# Designing an antibody Fv against ferredoxin CarAc

The target is ferredoxin CarAc from Pseudomonadota.

Target sequence: MTIIQRSVWVNLMAERTALCQASSLEVGAMARFEVAGEDPLLLINDGGEFRLIDDDCTHAIASLSEGRLEGGVIFCPLHGGSFDIRTGKARSLPCKQTLRTHKVSVKDGVVYYEG

Starting Fv, with heavy (HC) and light (LC) chains each numbered sequentially: VH: EVQLVQSGAEVKKPGASVKVSCKASGYKYTQTWFYWVRQAPGQGLEWIGEIFPENSDTNFNEKFKSRATLTVDTSTSTAYLELSSLRSEDTAVYYCARSNRLAYWGQGTLVTVSS VL: DIQMTQSPSSLSASVGDRVTITCKASQNIDIALAWFQQKPGKAPKGLIYSVKLLQSGVPSRFSGSGSGTDFTLTISSLQPEDFATYYCQQHYDDESTFGQGTKVEIK

In silico complex, binder last:
């Protein structure tokens, strides 16, 4: 038996953070979350599927939680720039850089950030 | 914890180049900017530019655009600022910062340019 | 090129005072404004972004307001650790600029 087994096991485990009850965020709604040691996160209920993206716009100093969500596209409150909420890809200028997306899960009615 | 550790102080002659490194630990994302800011002795903060690690896109203060080169090594989470054709007025502390809100800052690198 | 002008350049205040610092942009930057604190020999520390959103761990005595071209940082009751230099920053588009700084000194 080698120490490799313990190292492989630890590498397979993901840390998770409870964000909210799934029922507390209605379809089409979004909410900003601050998780210790992380950039601000934006949770979106996309037609019953939860999406988790960075809340910071990649172009300018702006919080996406103060923007507008339309049909799977999040619009920055500045300039009309926007991002696809599933992929983080910029959809309209002046946004050009891909927005970070994050793993999220729902277990026992709780939405988790999967680290 | 997030740490940005910069390379050590440098003394240069006018006309030389300097290359400052900034290694991020605990924050190794490729989809957030590295920023560069300098501060001459007794003076305010001056934005130099920024680089987006995922695609190496850059934006520069026009003052530095012809002399500054920004690069990033994503495998080591390390950004580099190279400033060429140094002058005595380039004497400053050079800071790197991360996150789209500049939440995390390096300790600064003093670059002294003297004849 | 967007210039950021802070007022005043310095001020003297006592612990417990309400301190107000202003920042004026040379053109409309909407809400793309942040505030930083810097103590001697230290790197800057982010305080506020998007005019009024506090960075993590920043005390609630710090607040920001404004939009467009005129912005204000307020410290509601100055504490000993608040004696520092404060900078505003705009990042409305691809370029960014800092104000020249406001030094807050003990009276």
């Amino acid at each position: 038996m080698t120490i490799i087994q313990r190292s492989v096991w630890v590498n397979l485990m993901a840390e998770r953070t409870a964000l909210c009850q799934a029922s507390s965020l209605e379809v089409g709604a979004m909410a900003r979350f601050e998780v210790a040691g992380e950039d601000p996160l934006l949770l979106i209920n996309d037609g019953g599927e939860f999406r988790l993206i960075d809340d910071d716009c990649t172009h300018a100093i702006a919080s996406l939680s103060e923007g507008r969500l339309e049909g799977g596209v999040i619009f920055c409150p500045l300039h009309g720039g926007s991002f696809d909420i599933r992929t983080g890809k910029a959809r309209s200028l002046p946004c050009k850089q891909t927005l970070r997306t994050h793993k999220v899960s729902v277990k026992d009615g709780v939405v988790y950030y999967e680290g | 914890e997030v740490q940005l550790v910069q390379s050590g102080a440098e003394v240069k002659k006018p006309g030389a180049s300097v290359k400052v490194s900034c290694k991020a630990s605990g924050y190794k994302y490729t989809q957030t900017w590295f920023y560069w800011v300098r501060q001459a002795p007794g003076q305010g903060l001056e934005w130099i530019g920024e680089i987006f690690p995922e695609n190496s896109d850059t934006n520069f203060n026009e003052k530095f655009k012809s002399r500054a080169t920004l690069t990033v090594d994503t495998s080591t989470s390390t950004a580099y600022l190279e400033l060429s054709s140094l002058r005595s007025e380039d004497t400053a502390v050079y800071y790197c910062a991360r996150s789209n809100r500049l939440a995390y800052w390096g300790q600064g690198t003093l670059v002294t340019v003297s004849s | 090129d967007i210039q950021m002008t802070q007022s005043p350049s310095s001020l003297s205040a006592s612990v417990g005072d309400r301190v107000t610092i202003t920042c004026k942009a040379s053109q409309n930057i909407d809400i793309a404004l942040a505030w930083f604190q810097q103590k001697p020999g230290k790197a800057p520390k982010g305080l506020i972004y998007s005019v009024k959103l506090l960075q993590s761990g920043v005390p609630s005595r710090f607040s920001g307001s404004g939009s467009g071209t005129d912005f204000t940082l307020t410290i509601s009751s100055l504490q000993p650790e608040d004696f520092a230099t404060y900078y505003c920053q705009q990042h409305y588009d691809d370029e960014s600029t800092f104000g020249q700084g406001t030094k807050v000194e003990i009276k």

All structures here, and all verdicts on how a mutation affects binding, come from computation rather than measurement.

## 1. LC p.Ala32Gly

LC p.Ala32Gly, in CDR-L1, is computed to be unfavorable. Both alanine and glycine only graze target Ile61 and Leu78. Nearby, LC Ile31 gains packing against target Glu66 and LC Ala34 against target Ile61, but LC Asp93 loses its hydrogen bond to target His59. Glycine's extra backbone freedom may unsettle the loop, and alanine stays.

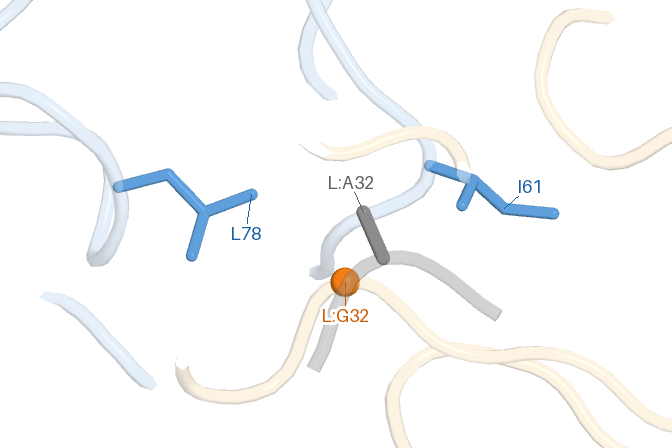
LC p.Ala32Gly beside target Ile61 and Leu78, with the old side chain in gray, the new residue in orange and target residues in blue. Only one of the repeated predictions is pictured each time, with dashes for its possible hydrogen bonds; the description keeps to bonds found in a majority of the models.

## 2. HC p.Ser99Lys

The CDR-H3 variant HC p.Ser99Lys is a poorer predicted binder. Serine merely brushes target Asp39, whereas lysine hydrogen-bonds to the backbone of target His59 and lies against target Ile61. However, HC Tyr29 loses its contacts with target Glu38 and Arg100, and HC Gln31 its bond to the backbone of target Leu99. Fitting the long side chain seems to come at the expense of CDR-H1, and serine is kept.

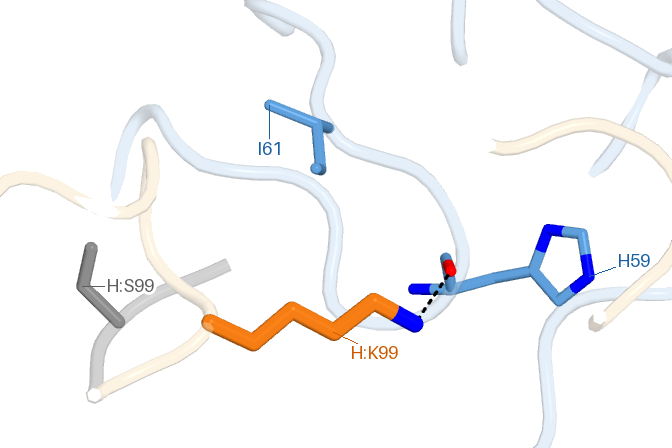
HC p.Ser99Lys near target His59 and Ile61, with the old binder superimposed on the new pose.

## 3. HC p.Arg101Thr

With HC p.Arg101Thr, in CDR-H3, the design is far inferior by the score. Arginine forms salt bridges with target Asp39 and Asp56 and rests against target Pro40 and Asp56. The threonine variant cannot be placed reliably on the target, so its contacts are unknown. A short, neutral side chain presumably cannot span this acidic patch or complement its charge. Arginine remains.

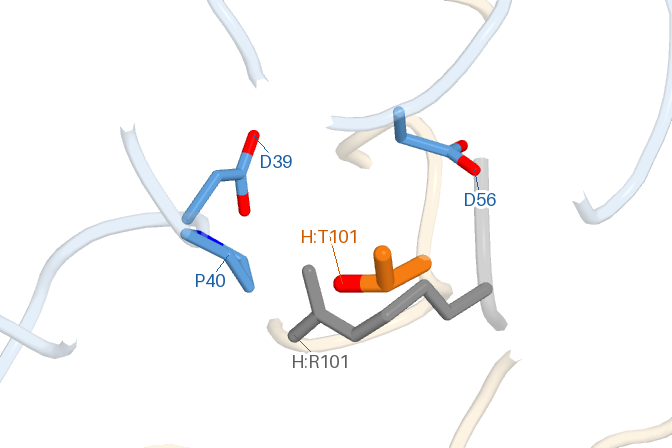
HC p.Arg101Thr with target Asp39, Pro40 and Asp56.

## 4. LC p.His91Tyr

LC p.His91Tyr, in CDR-L3, is computed to be strongly unfavorable. Histidine sits against target Ile61, and their backbones share a hydrogen bond. With tyrosine, no trustworthy model of the complex emerges. A backbone bond requires close approach, which the larger ring may obstruct. The mutation is dropped.

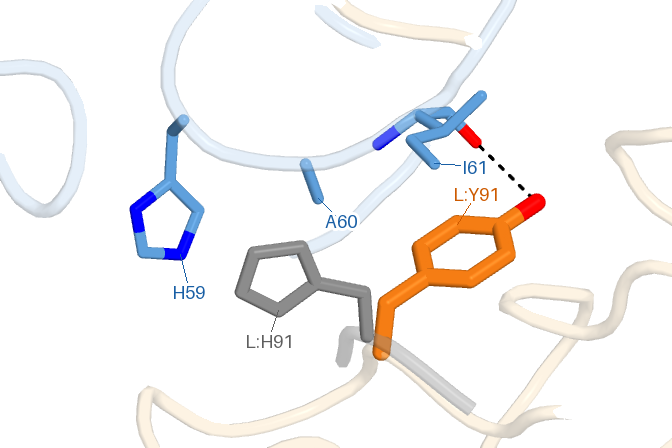
LC p.His91Tyr with target His59, Ala60 and Ile61.

## 5. LC p.Leu33Val

LC p.Leu33Val, in CDR-L1, gives a better predicted binder, which becomes the parent sequence for the next variant. Leucine and valine alike make only marginal contact with target Ile61, so the contacts do not explain the gain. The smaller, branched side chain might alter how the loop is supported from beneath.

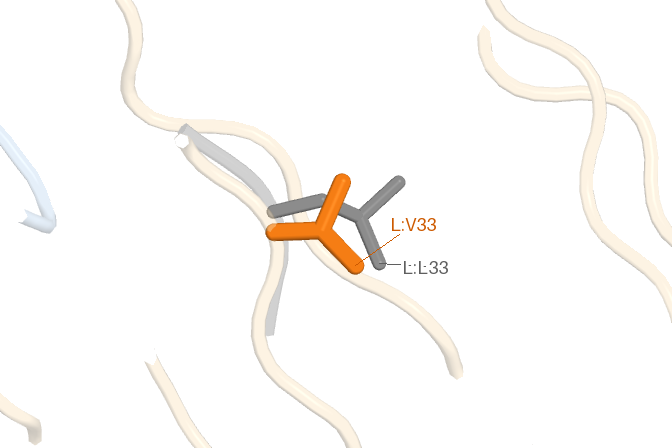
LC p.Leu33Val, with no target residue close enough to be drawn.

## 6. HC p.Phe52Glu

The CDR-H2 variant HC p.Phe52Glu is a much poorer predicted binder. Glutamate preserves phenylalanine's packing against target Gln97 and adds a hydrogen bond to it, while HC Lys28 gains a salt bridge to target Glu38. Yet packing is lost between HC Trp33 and target Gln97, and between HC Gln31 and target Arg100. The aromatic ring may organize this surface in a way that new polar contacts cannot replace. Phenylalanine is retained.

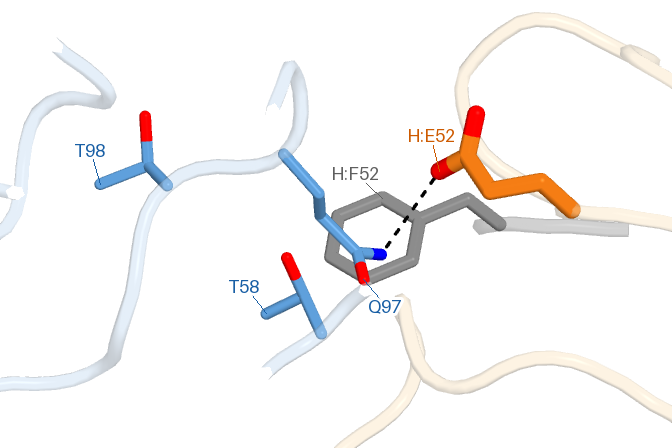
HC p.Phe52Glu with target Thr58, Gln97 and Thr98.

## 7. LC p.Tyr92Asp

LC p.Tyr92Asp, in CDR-L3, is inferior by the score. Tyrosine lies against target Leu78 and His79 and makes a backbone hydrogen bond to the latter. Aspartate hydrogen-bonds to target His79 but supplies none of that packing, and LC Asp93 loses its bond to target His59. New packing elsewhere in the light chain apparently fails to make up for the missing ring. The parent sequence stands.

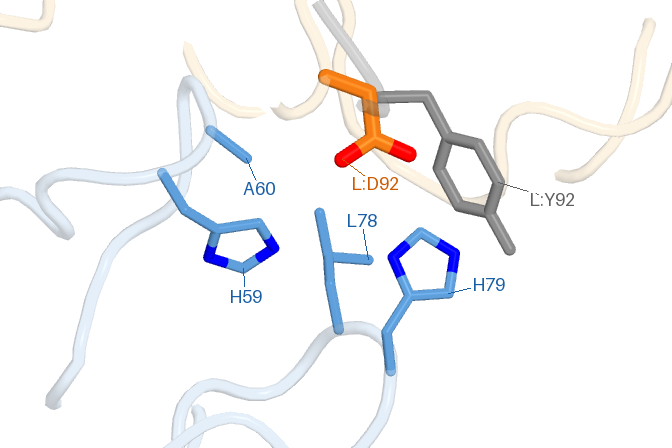
LC p.Tyr92Asp with target His59, Ala60, Leu78 and His79.

## 8. HC p.Asn55Asp

HC p.Asn55Asp, in CDR-H2, is computed to be about neutral. The two side chains are similar in shape, and each hydrogen-bonds to target Gln97, which probably explains the tolerance. A salt bridge appears between HC Asp57 and target Lys96 without evident benefit. Asparagine is carried forward.

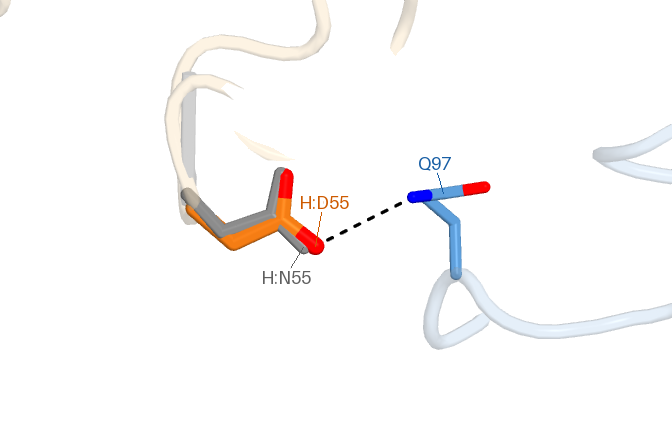
HC p.Asn55Asp beside target Gln97.

## 9. HC p.Gln31Ser, p.Thr32Ser and p.Asn100Ile

Combining HC p.Gln31Ser and HC p.Thr32Ser in CDR-H1 with HC p.Asn100Ile in CDR-H3 gives a variant that is superior by the score. All three mutations enter the parent sequence.

HC Ser31 still leans on target Arg100 but lacks glutamine's hydrogen bond to the backbone of target Thr98. HC Thr32 only skims the target, and its replacement makes no consistent contact. At HC position 100, asparagine meets target Asp56, whereas isoleucine also covers the nonpolar target residues Ala60 and Ile61. New hydrogen bonds link HC Tyr104 to target Asp39 and LC Tyr92 to target His79. The broader hydrophobic contact is a plausible cause, but this variant alone cannot apportion the credit.

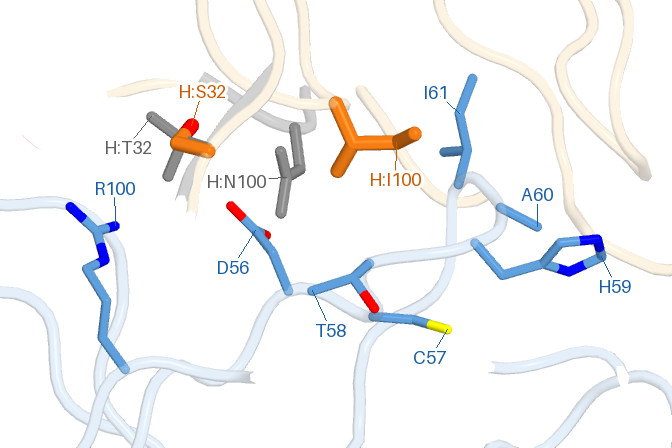
HC p.Asn100Ile and HC p.Thr32Ser with target Asp56 through Ile61 and Arg100.

## 10. LC p.Ser96Ile

LC p.Ser96Ile, in CDR-L3, leaves predicted binding about the same. Neither residue engages the target consistently. LC Tyr49 picks up contact with target Ile61, and LC His91 with target His59 and Ala60, so additional contacts in a model need not mean a better design. Serine stays.

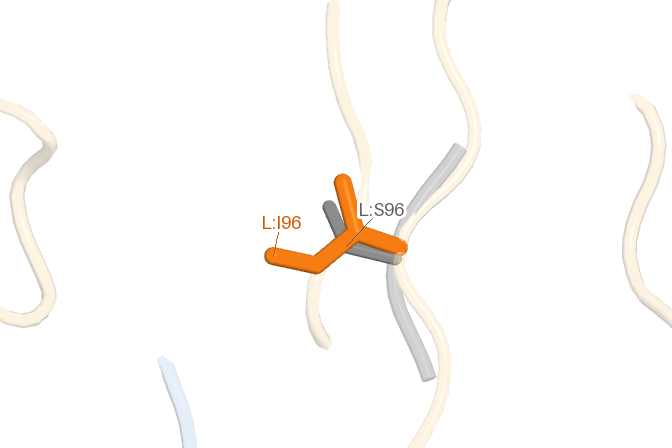
LC p.Ser96Ile, with no target residue near enough to show.

## 11. HC p.Asp57Ala

The CDR-H2 variant HC p.Asp57Ala is comparable to the parent sequence by the score. Aspartate forms a salt bridge with target Lys96 and a hydrogen bond with target Gln97, while alanine scarcely reaches the latter. These polar contacts may be worth little more than the interactions with water they replace, or a new bond from HC Tyr29 to target Glu38 may compensate. The mutation is not adopted.

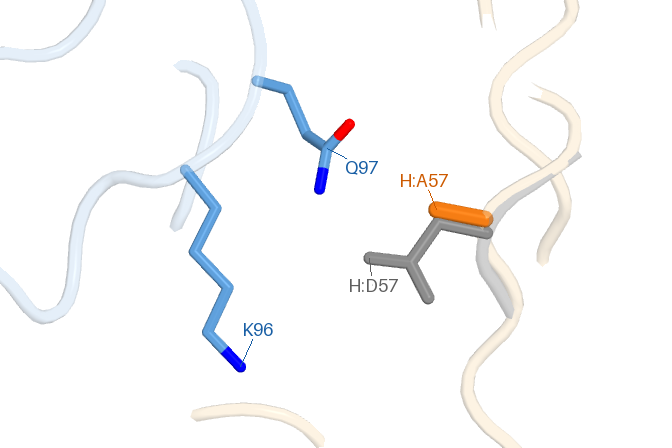
HC p.Asp57Ala with target Lys96 and Gln97.

## 12. HC p.Asn55Ser with LC p.Val33Glu and p.His91Tyr

Together, HC p.Asn55Ser, LC p.Val33Glu and LC p.His91Tyr are computed to be highly unfavorable. In the parent sequence, HC Asn55 hydrogen-bonds to target Gln97, LC Val33 lies at the fringe of target Ile61, and LC His91 holds that same residue through packing and a backbone bond. The variant yields no dependable binding geometry. Since LC p.His91Tyr behaves this way alone in variant 4, it may suffice here, leaving the other two mutations unjudged. None is kept.

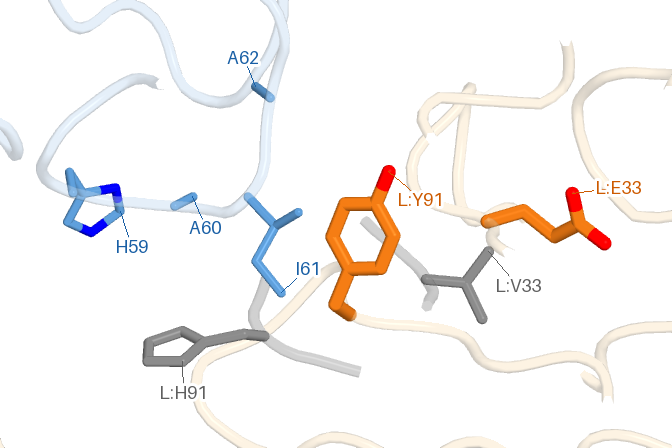
LC p.His91Tyr and LC p.Val33Glu with target His59, Ala60, Ile61 and Ala62.

## 13. LC p.Tyr92Phe

LC p.Tyr92Phe, in CDR-L3, gives a roughly equivalent predicted binder. Phenylalanine retains the packing and backbone hydrogen bond with target His79, giving up the side-chain bond to it and the packing against target Leu78. Read alongside variant 7, this suggests that the aromatic ring matters more than its hydroxyl. Tyrosine remains in place.

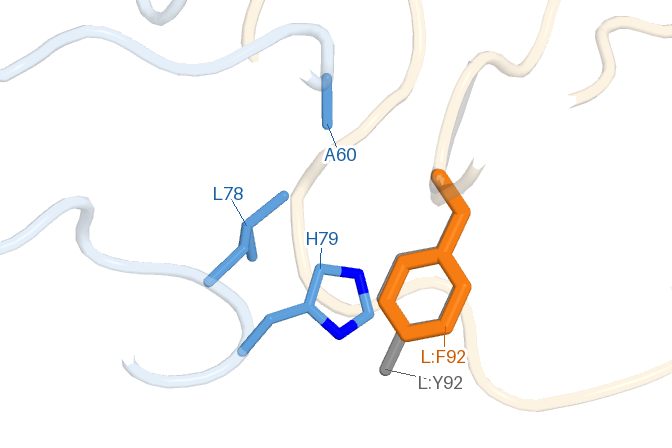
LC p.Tyr92Phe with target Ala60, Leu78 and His79.

## 14. LC p.Ile31Thr

LC p.Ile31Thr, in CDR-L1, is computed to be favorable and joins the parent sequence. Isoleucine makes glancing contact with target Ile61, Glu66, Pro77 and Leu78, and threonine only with target Ile61 and Leu78. No new interaction accounts for the gain, though a smaller, polar residue may suit the rim of the interface.

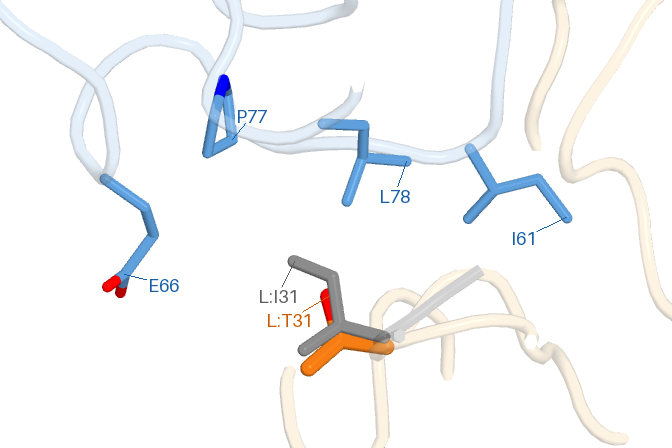
LC p.Ile31Thr with target Ile61, Glu66, Pro77 and Leu78.

## 15. HC p.Ile100Asn

HC p.Ile100Asn restores the starting residue in CDR-H3 and produces a far poorer predicted binder. Asparagine hydrogen-bonds to the backbone of target Cys57 but forfeits isoleucine's packing against target Asp56, Ala60 and Ile61. Hydrogen bonds from HC Glu54 to target Thr98 and from the LC Tyr92 side chain to target His79 also disappear. This reversal isolates one mutation from variant 9 and supports hydrophobic packing here as a major contributor in the current background. Isoleucine is retained.

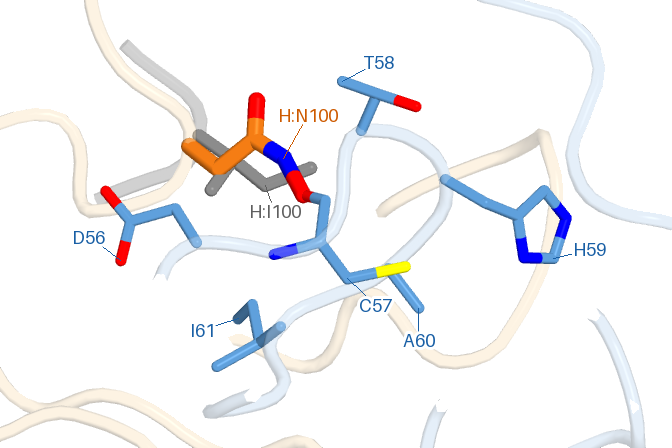
HC p.Ile100Asn with target Asp56 through Ile61.

## 16. LC p.Leu54Glu

LC p.Leu54Glu, in CDR-L2, is essentially level with the parent sequence by the score. Either residue has only faint contact with target Glu34, perhaps too little for the like charges to repel appreciably. Leucine stays.

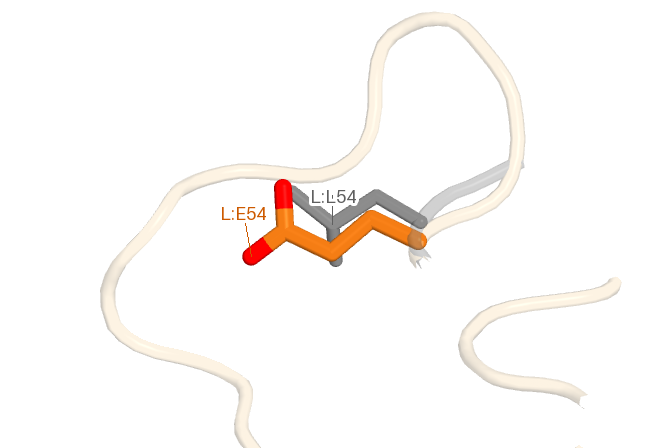
LC p.Leu54Glu, with no target residue within drawing distance.

## The resulting design and its lessons

The best design is variant 14, a far better predicted binder than the starting Fv, with a confidently modelled interface. It carries HC p.Gln31Ser, p.Thr32Ser and p.Asn100Ile, together with LC p.Ile31Thr and p.Leu33Val.

Final sequence: VH: EVQLVQSGAEVKKPGASVKVSCKASGYKYTSSWFYWVRQAPGQGLEWIGEIFPENSDTNFNEKFKSRATLTVDTSTSTAYLELSSLRSEDTAVYYCARSIRLAYWGQGTLVTVSS VL: DIQMTQSPSSLSASVGDRVTITCKASQNIDTAVAWFQQKPGKAPKGLIYSVKLLQSGVPSRFSGSGSGTDFTLTISSLQPEDFATYYCQQHYDDESTFGQGTKVEIK

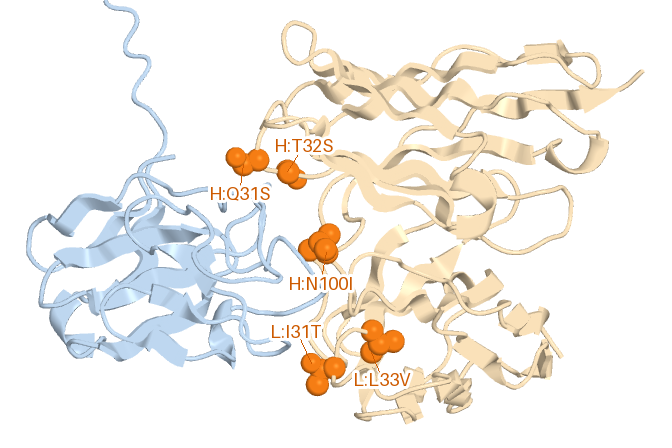
The final complex, with the target in pale blue, the binder in pale orange and side chains that differ from the start as orange spheres.

The predictions favor a CDR-H3 that sets a hydrophobic side chain beside a long, positive one: HC Ile100 over target Ala60 and Ile61, and HC Arg101 bridging target Asp39 and Asp56. Around these they favor LC His91 against target Ile61, an aromatic ring at LC position 92 against target His79, and HC Phe52 against target Gln97. HC Tyr27, HC Trp33, LC Tyr49, LC Asp93 and LC Asp94 also supply modelled hydrogen bonds, although no variant tests them.

At the periphery, the predictions prefer LC Thr31 and LC Val33 to the larger starting residues, and tolerate the single substitutions tried at HC positions 55 and 57 and LC positions 54 and 96. They argue against glycine at LC position 32, lysine at HC position 99, threonine at HC position 101 and tyrosine at LC position 91. Most generally, they disfavor trading a well-packed aromatic or hydrophobic side chain for a polar one, even when the replacement finds a hydrogen bond.